Biochemist: The target is an ArsR family transcriptional regulator from Carnobacteriaceae.

Target sequence: MIDKETLENASLLFKALSDSTRLTIIYQLSLSEMNVNTIARTLHMEQSTVSHQLKILKSARLVKSRREGKTRIYSISDEHVQELISQVTSHVQEKRD

Starting minibinder: SNDLKEVGVVTVKFILPSGKIVNVAHTVYRDSNGDYQAVMSKEMSKKQKKEGARVLKKYKLSTKRRLQRAIAAAFKKGKKSFTMTLSKEDFLQ

A model of the two together, with the target as the first chain:
Amino acid sequence: MIDKETLENASLLFKALSDSTRLTIIYQLSLSEMNVNTIARTLHMEQSTVSHQLKILKSARLVKSRREGKTRIYSISDEHVQELISQVTSHVQEKRD
Amino acid sequence: SNDLKEVGVVTVKFILPSGKIVNVAHTVYRDSNGDYQAVMSKEMSKKQKKEGARVLKKYKLSTKRRLQRAIAAAFKKGKKSFTMTLSKEDFLQ
């Protein structure tokens, strides 16, 4: 039986991913790491909206950030998350049999 | 958006472990701090964008970071393109 903490954390992760705006952001990060301004420009979103969504993704451990030079770079949290996004997007992009 | 400028395009010629070549154009942005960010260009054909995305999303995180630095370095030198040879160790598999 899956333990309670694992079940709760997995549920929170999928809840964070179920939003189309957050999916759009994390998909872009799965292709390249970038700062808030670049995400906002690339997706035609307000910077404040992107920042808010990144906080949600970060609290769900789906993305992380680091300082590089004078800017804060966001990226996929780890290679498990990277693989998850890769598999989901590949699956839904396949032609139906 | 604010303080971010699109400054050019750099094309990366990826040579995959199989020997296959995939060209992926990247739009280069510069912020007010002078730092660079590169993202896959939307100006490629649908087929090229799809193929580019398949390669990019399968890289290890360290490889993605290395790519960002390489694109920025190439742009600063005025290059429009460069070649990046990938090994199996660059991919998540």

Structural biologist: All the structures and effects we discuss are computed predictions, and real binding may differ.

Biochemist: What does L56Y do in the binder's first helix?

Structural biologist: Leu56 rests against the target's Leu31. With tyrosine there, predicted binding is much weaker. The mutant cannot be placed reliably on the target, perhaps because a bulky ring fits poorly where two leucines meet.

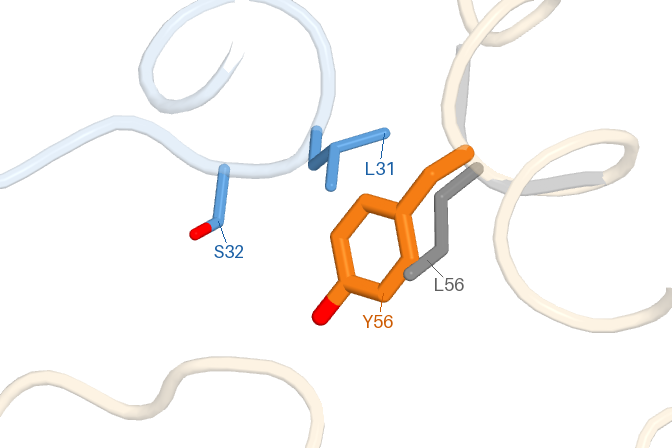
L56Y overlaid on the parent's pose, with the old side chain gray, the new one orange and target Leu31 and Ser32 blue. Throughout, dashed lines are the polar contacts of just the one model drawn; some don't hold up in repeat predictions, and the text doesn't count them.

Biochemist: And L61Y, in the second helix?

Structural biologist: Leu61 lies against the target's Ile76 and Asp78. This mutant is predicted to bind worse. Its position on the target is uncertain, but a rigid ring may be awkward on this patch.

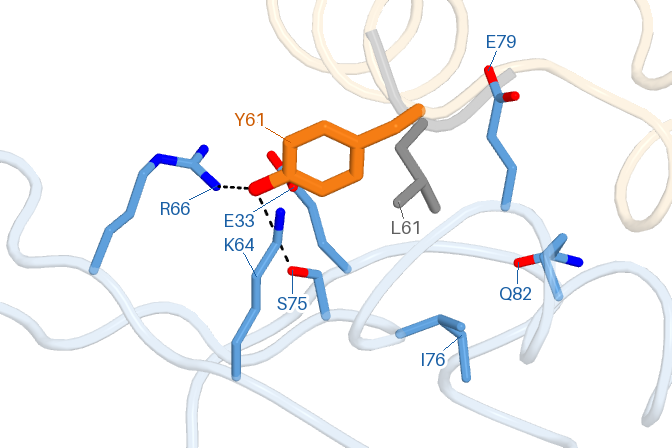
L61Y, with target residues including Ile76, Glu79 and Gln82.

Biochemist: What about L61K?

Structural biologist: Lysine replaces the same leucine beside target Ile76 and Asp78, and the modelled interaction gets far weaker. No dependable arrangement emerges. The cost of burying a charge against isoleucine probably outweighs any attraction to the aspartate.

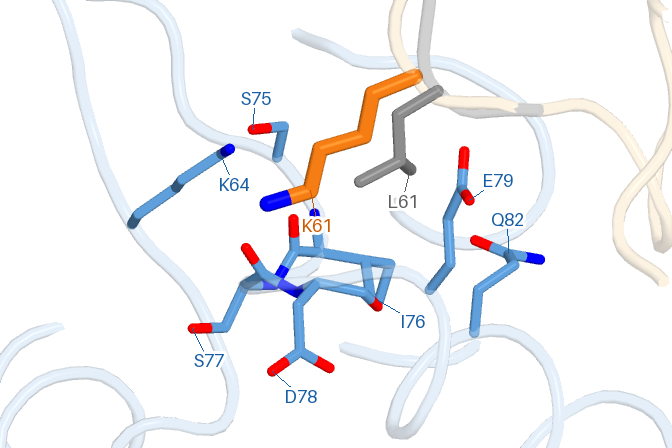
L61K overlaid on the parent's pose, near target Ile76, Asp78 and Glu79.

Biochemist: How does E6S fare in the first strand?

Structural biologist: Glu6 only grazes the target's Arg41. The change is predicted to impair binding, and it leaves the docking unclear. So faint a contact explains little, though serine may forfeit a longer-range attraction to the arginine.

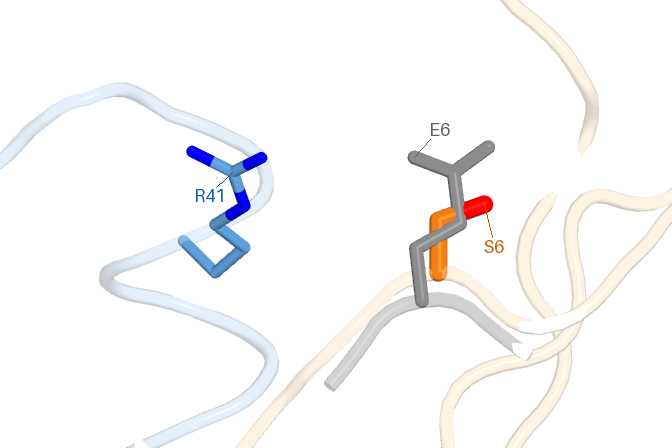
E6S beside target Arg41.

Biochemist: What happens with L61M?

Structural biologist: Again the parent has leucine against target Ile76 and Asp78. Methionine is predicted to be tolerated, with binding about the same. It keeps both contacts, and the binder's Lys64 gains a hydrogen bond to target Gln82. A flexible, nonpolar chain seems an adequate substitute, but the parent keeps leucine.

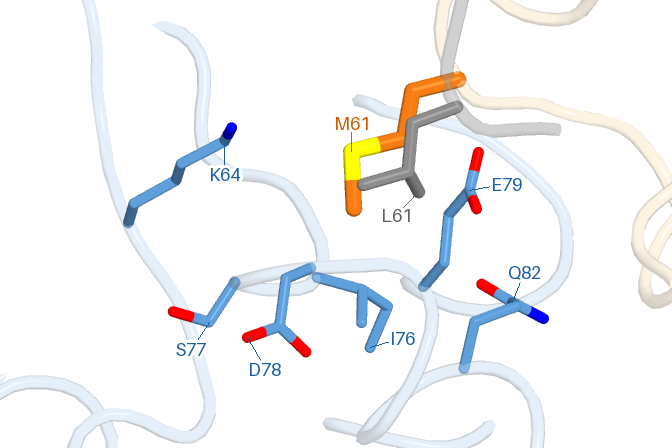
L61M, with target residues including Ile76, Asp78 and Gln82.

Biochemist: And D31T, in the second strand?

Structural biologist: Asp31 brushes the target's Asn35 and Thr71. Predicted binding is weaker with threonine. There is no trustworthy placement to inspect, and the parent's marginal contacts leave the cause open.

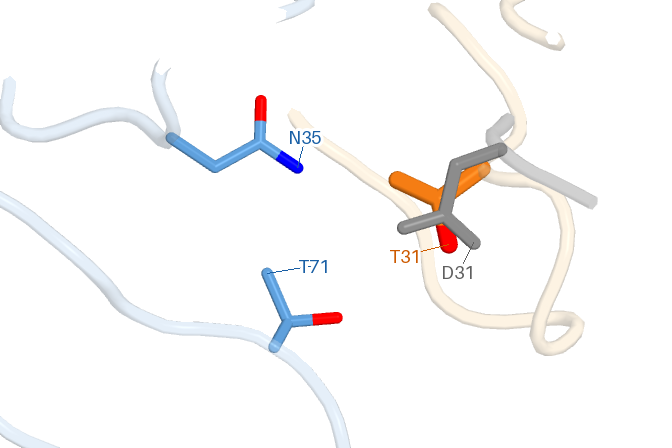
D31T near target Asn35 and Thr71.

Biochemist: What does Q37N do in the third strand?

Structural biologist: The binder's Gln37 hydrogen-bonds to the backbone of target Asn35 and leans on that residue and Thr38. The mutant is predicted to bind better and becomes the parent. Asparagine bonds to the target backbone at both Glu33 and Asn35, bonds to Thr38, and nestles against Met34 and Thr38. Elsewhere, the backbone of binder Ser1 gains a bond to the target's Asn37, while binder Leu4 loses touch with Thr38. Shortening the side chain by one carbon probably lines the amide up with more partners.

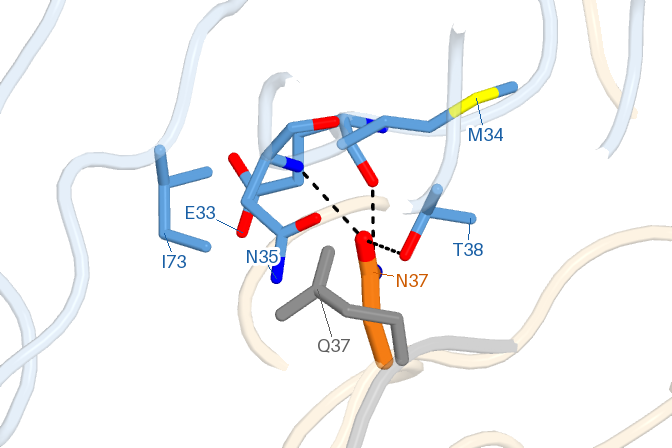
Q37N among target Glu33, Met34, Asn35, Thr38 and Ile73.

Biochemist: How does D31T behave in this new parent?

Structural biologist: Here Asp31 hydrogen-bonds to the target's Thr71. The change is predicted to be damaging. Threonine only skims Asn35 and Thr71, and binder Ser1 loses its new bond, although binder Leu4 and Lys42 pick up contacts with target Thr38 and Thr42, respectively. Threonine apparently cannot stand in for the carboxylate in either parent.

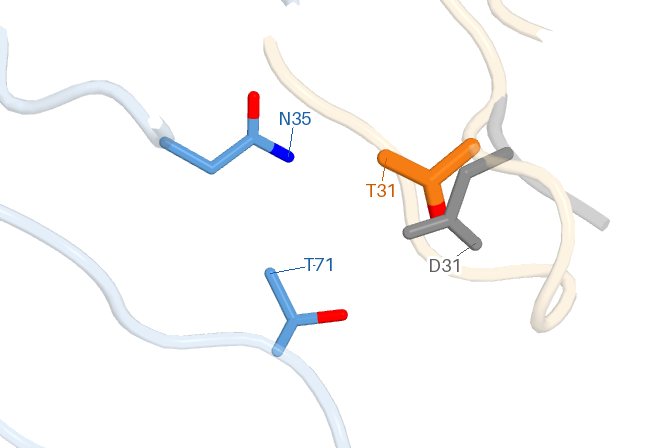
D31T beside target Asn35 and Thr71.

Biochemist: What about K64Y, in the second helix?

Structural biologist: The binder's Lys64 lies along the target's Leu31. With tyrosine, the mutant is predicted to bind far worse, and no clear binding mode appears. Lysine's slender, flexible stem may follow the leucine surface in a way that a ring cannot.

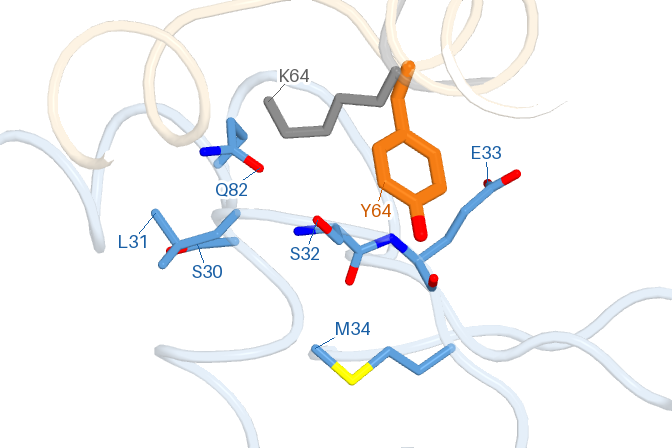
K64Y overlaid on the parent's pose, near target Ser30, Leu31 and Glu33.

Biochemist: And L61R?

Structural biologist: Leu61 now touches target Ile76, Asp78 and Glu79, and its backbone hydrogen-bonds to Glu79. Arginine is predicted to impair binding severely. The mutant's contacts are too uncertain to read. As with lysine, I infer that this spot needs nonpolar packing despite the acidic neighbors.

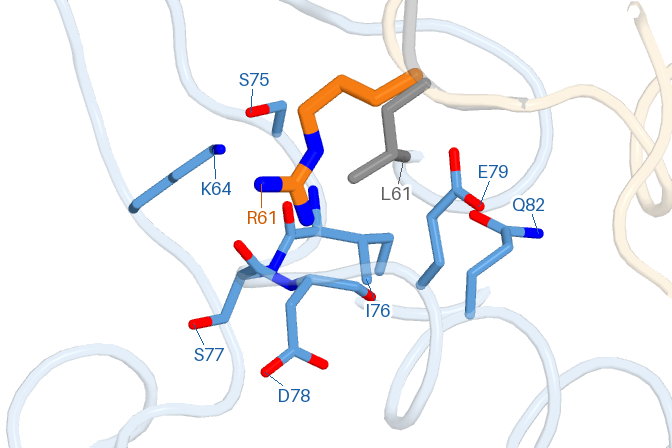
L61R overlaid on the parent's pose, near target Ile76, Asp78 and Glu79.

Biochemist: What comes of D35V, in the third strand?

Structural biologist: Asp35 sits against the target's Thr71 and hydrogen-bonds to it. The modelled interaction gets much stronger, so this change is carried forward with Q37N. Valine presses against target Glu68 and Thr71, and the binder's Asn33 now bonds to Thr71. Binder Ser1 loses its bond to target Asn37, and binder Lys64 leaves Leu31, while binder Arg65 is no longer near the like charge of the target's own Lys64. Valine probably helps by removing a negative charge near Glu68 and offering a nonpolar surface instead.

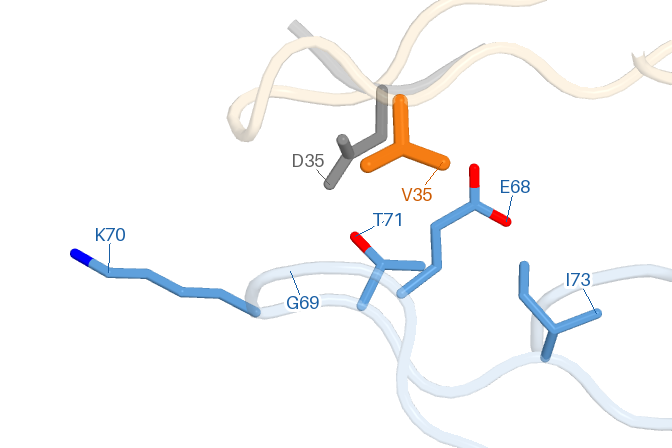
D35V, with target residues including Glu68, Lys70 and Thr71.

Biochemist: How about L4D, in the first strand?

Structural biologist: Leu4 lies across the target's Asn37, Thr38 and Arg41, with its backbone bonded to Arg41. Predicted binding is weaker for this mutant. Aspartate keeps that bond and the Asn37 contact, but trades the packing against Thr38 and Arg41 for hydrogen bonds to Thr38. Those bonds seem not to repay the lost coverage of the target helix.

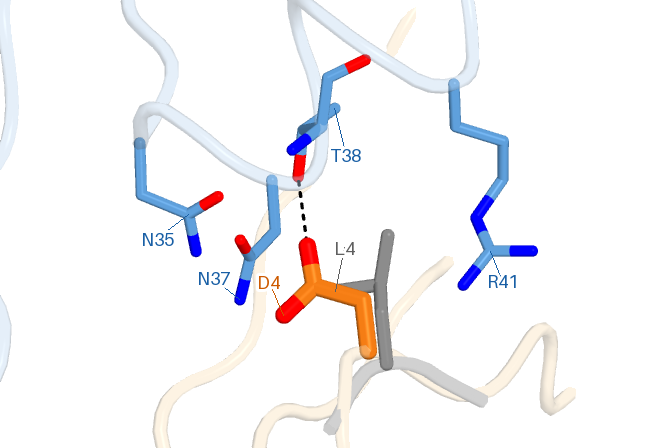
L4D beside target Asn35, Asn37, Thr38 and Arg41.

Biochemist: What does D31N do?

Structural biologist: Asp31 still hydrogen-bonds to the target's Thr71. Asparagine is predicted to be highly damaging. The bond survives, although binder Val35 loses contact with target Glu68, which hardly accounts for so large an effect. Since threonine and asparagine both remove the negative charge, the charge itself may matter.

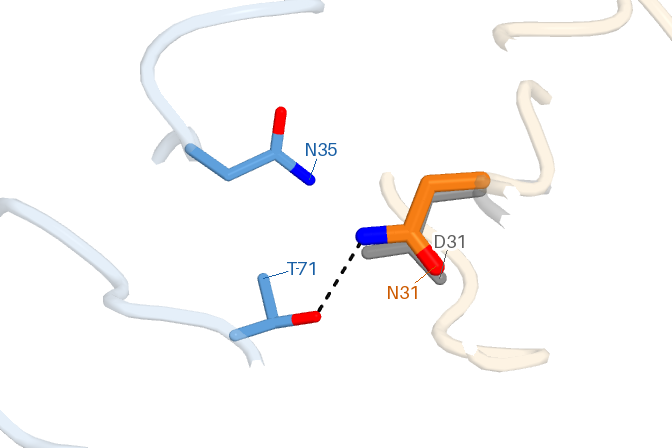
D31N near target Asn35 and Thr71.

Biochemist: And Y59M, in the loop between the helices?

Structural biologist: Tyr59 makes only glancing contact with the target's Glu79 and Gln82. Methionine is predicted to improve binding, and this mutant becomes the parent. Met59 scarcely reaches Gln82, while binder Lys64 settles back against target Leu31. The direct contacts do not explain the gain; a slimmer loop residue might let the neighboring helix seat better.

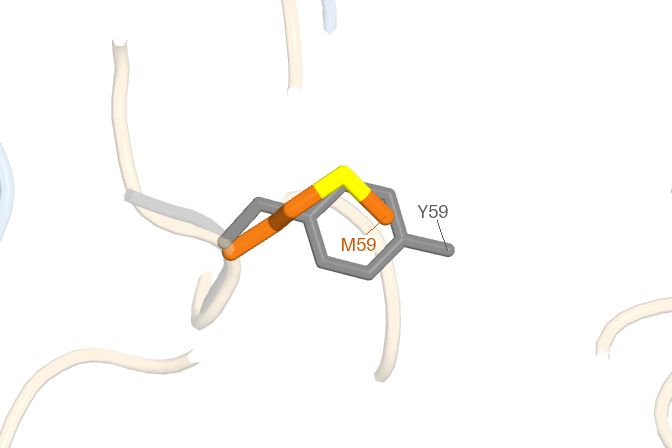
Y59M, with no target residue near enough to be drawn.

Biochemist: What happens with Y29K, in the second strand?

Structural biologist: Tyr29 rests on the target's Thr38 and Arg41. The modelled interaction gets weaker. Lysine hydrogen-bonds to Thr38 but loses the ring's packing. Binder Leu4 also shifts from target Asn37, Thr38 and Arg41 to Asn35 and Thr71, and binder Val39 gains contact with Thr38. The ring probably helps organize this patch, and a positive charge may be unwelcome near Arg41.

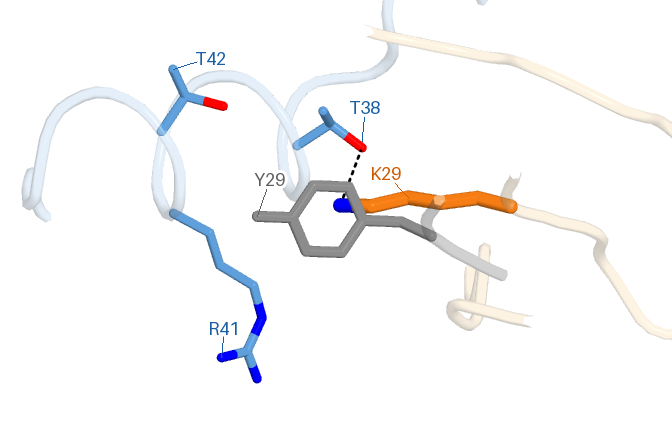
Y29K beside target Thr38, Arg41 and Thr42.

Biochemist: And V35F?

Structural biologist: Val35 contacts the target's Glu68 and Thr71. Predicted binding is essentially unchanged with phenylalanine, so valine stays. The ring keeps both contacts and reaches target Ile73, while binder Gln68 loses touch with target Glu33. There appears to be room for a larger nonpolar group, without a net benefit.

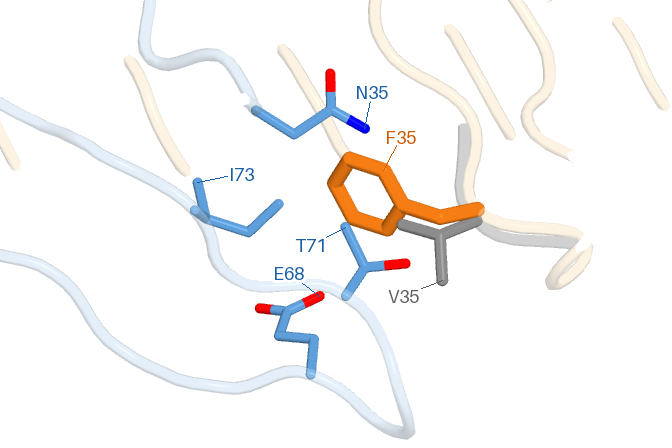
V35F among target Asn35, Glu68, Thr71 and Ile73.

Biochemist: Which design comes out best overall?

Structural biologist: The one carrying D35V+Q37N+Y59M, which is predicted to bind far better than the starting design.

Its sequence: SNDLKEVGVVTVKFILPSGKIVNVAHTVYRDSNGVYNAVMSKEMSKKQKKEGARVLKKMKLSTKRRLQRAIAAAFKKGKKSFTMTLSKEDFLQ

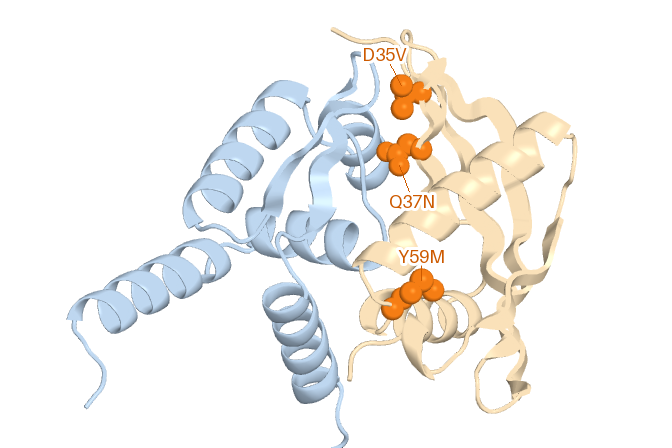
The whole final complex, with the target pale blue, the binder pale orange and the side chains of D35V+Q37N+Y59M as orange spheres.

Biochemist: So what does this target want from a binder?

Structural biologist: On the binder's helices, the predictions favor nonaromatic packing: Leu56 and Lys64 against target Leu31, and leucine or methionine at position 61 against target Ile76 and Asp78. In the connecting loop, they prefer methionine to tyrosine at 59, for unclear reasons.

On the binder's strands, they favor asparagine at 37 to bond with the target backbone at Glu33 and Asn35, a nonpolar residue at 35 against target Glu68 and Thr71, and aspartate at 31 beside Thr71. Binder Leu4 and Tyr29 cover target Thr38 and Arg41, and Glu6 is worth keeping nearby.

They disfavor tyrosine at binder positions 56, 61 and 64, a positive charge at 61, and threonine or asparagine at 31. They also disfavor replacing the packing residues at 4 and 29 with aspartate and lysine, respectively, even though each forms new hydrogen bonding with the target.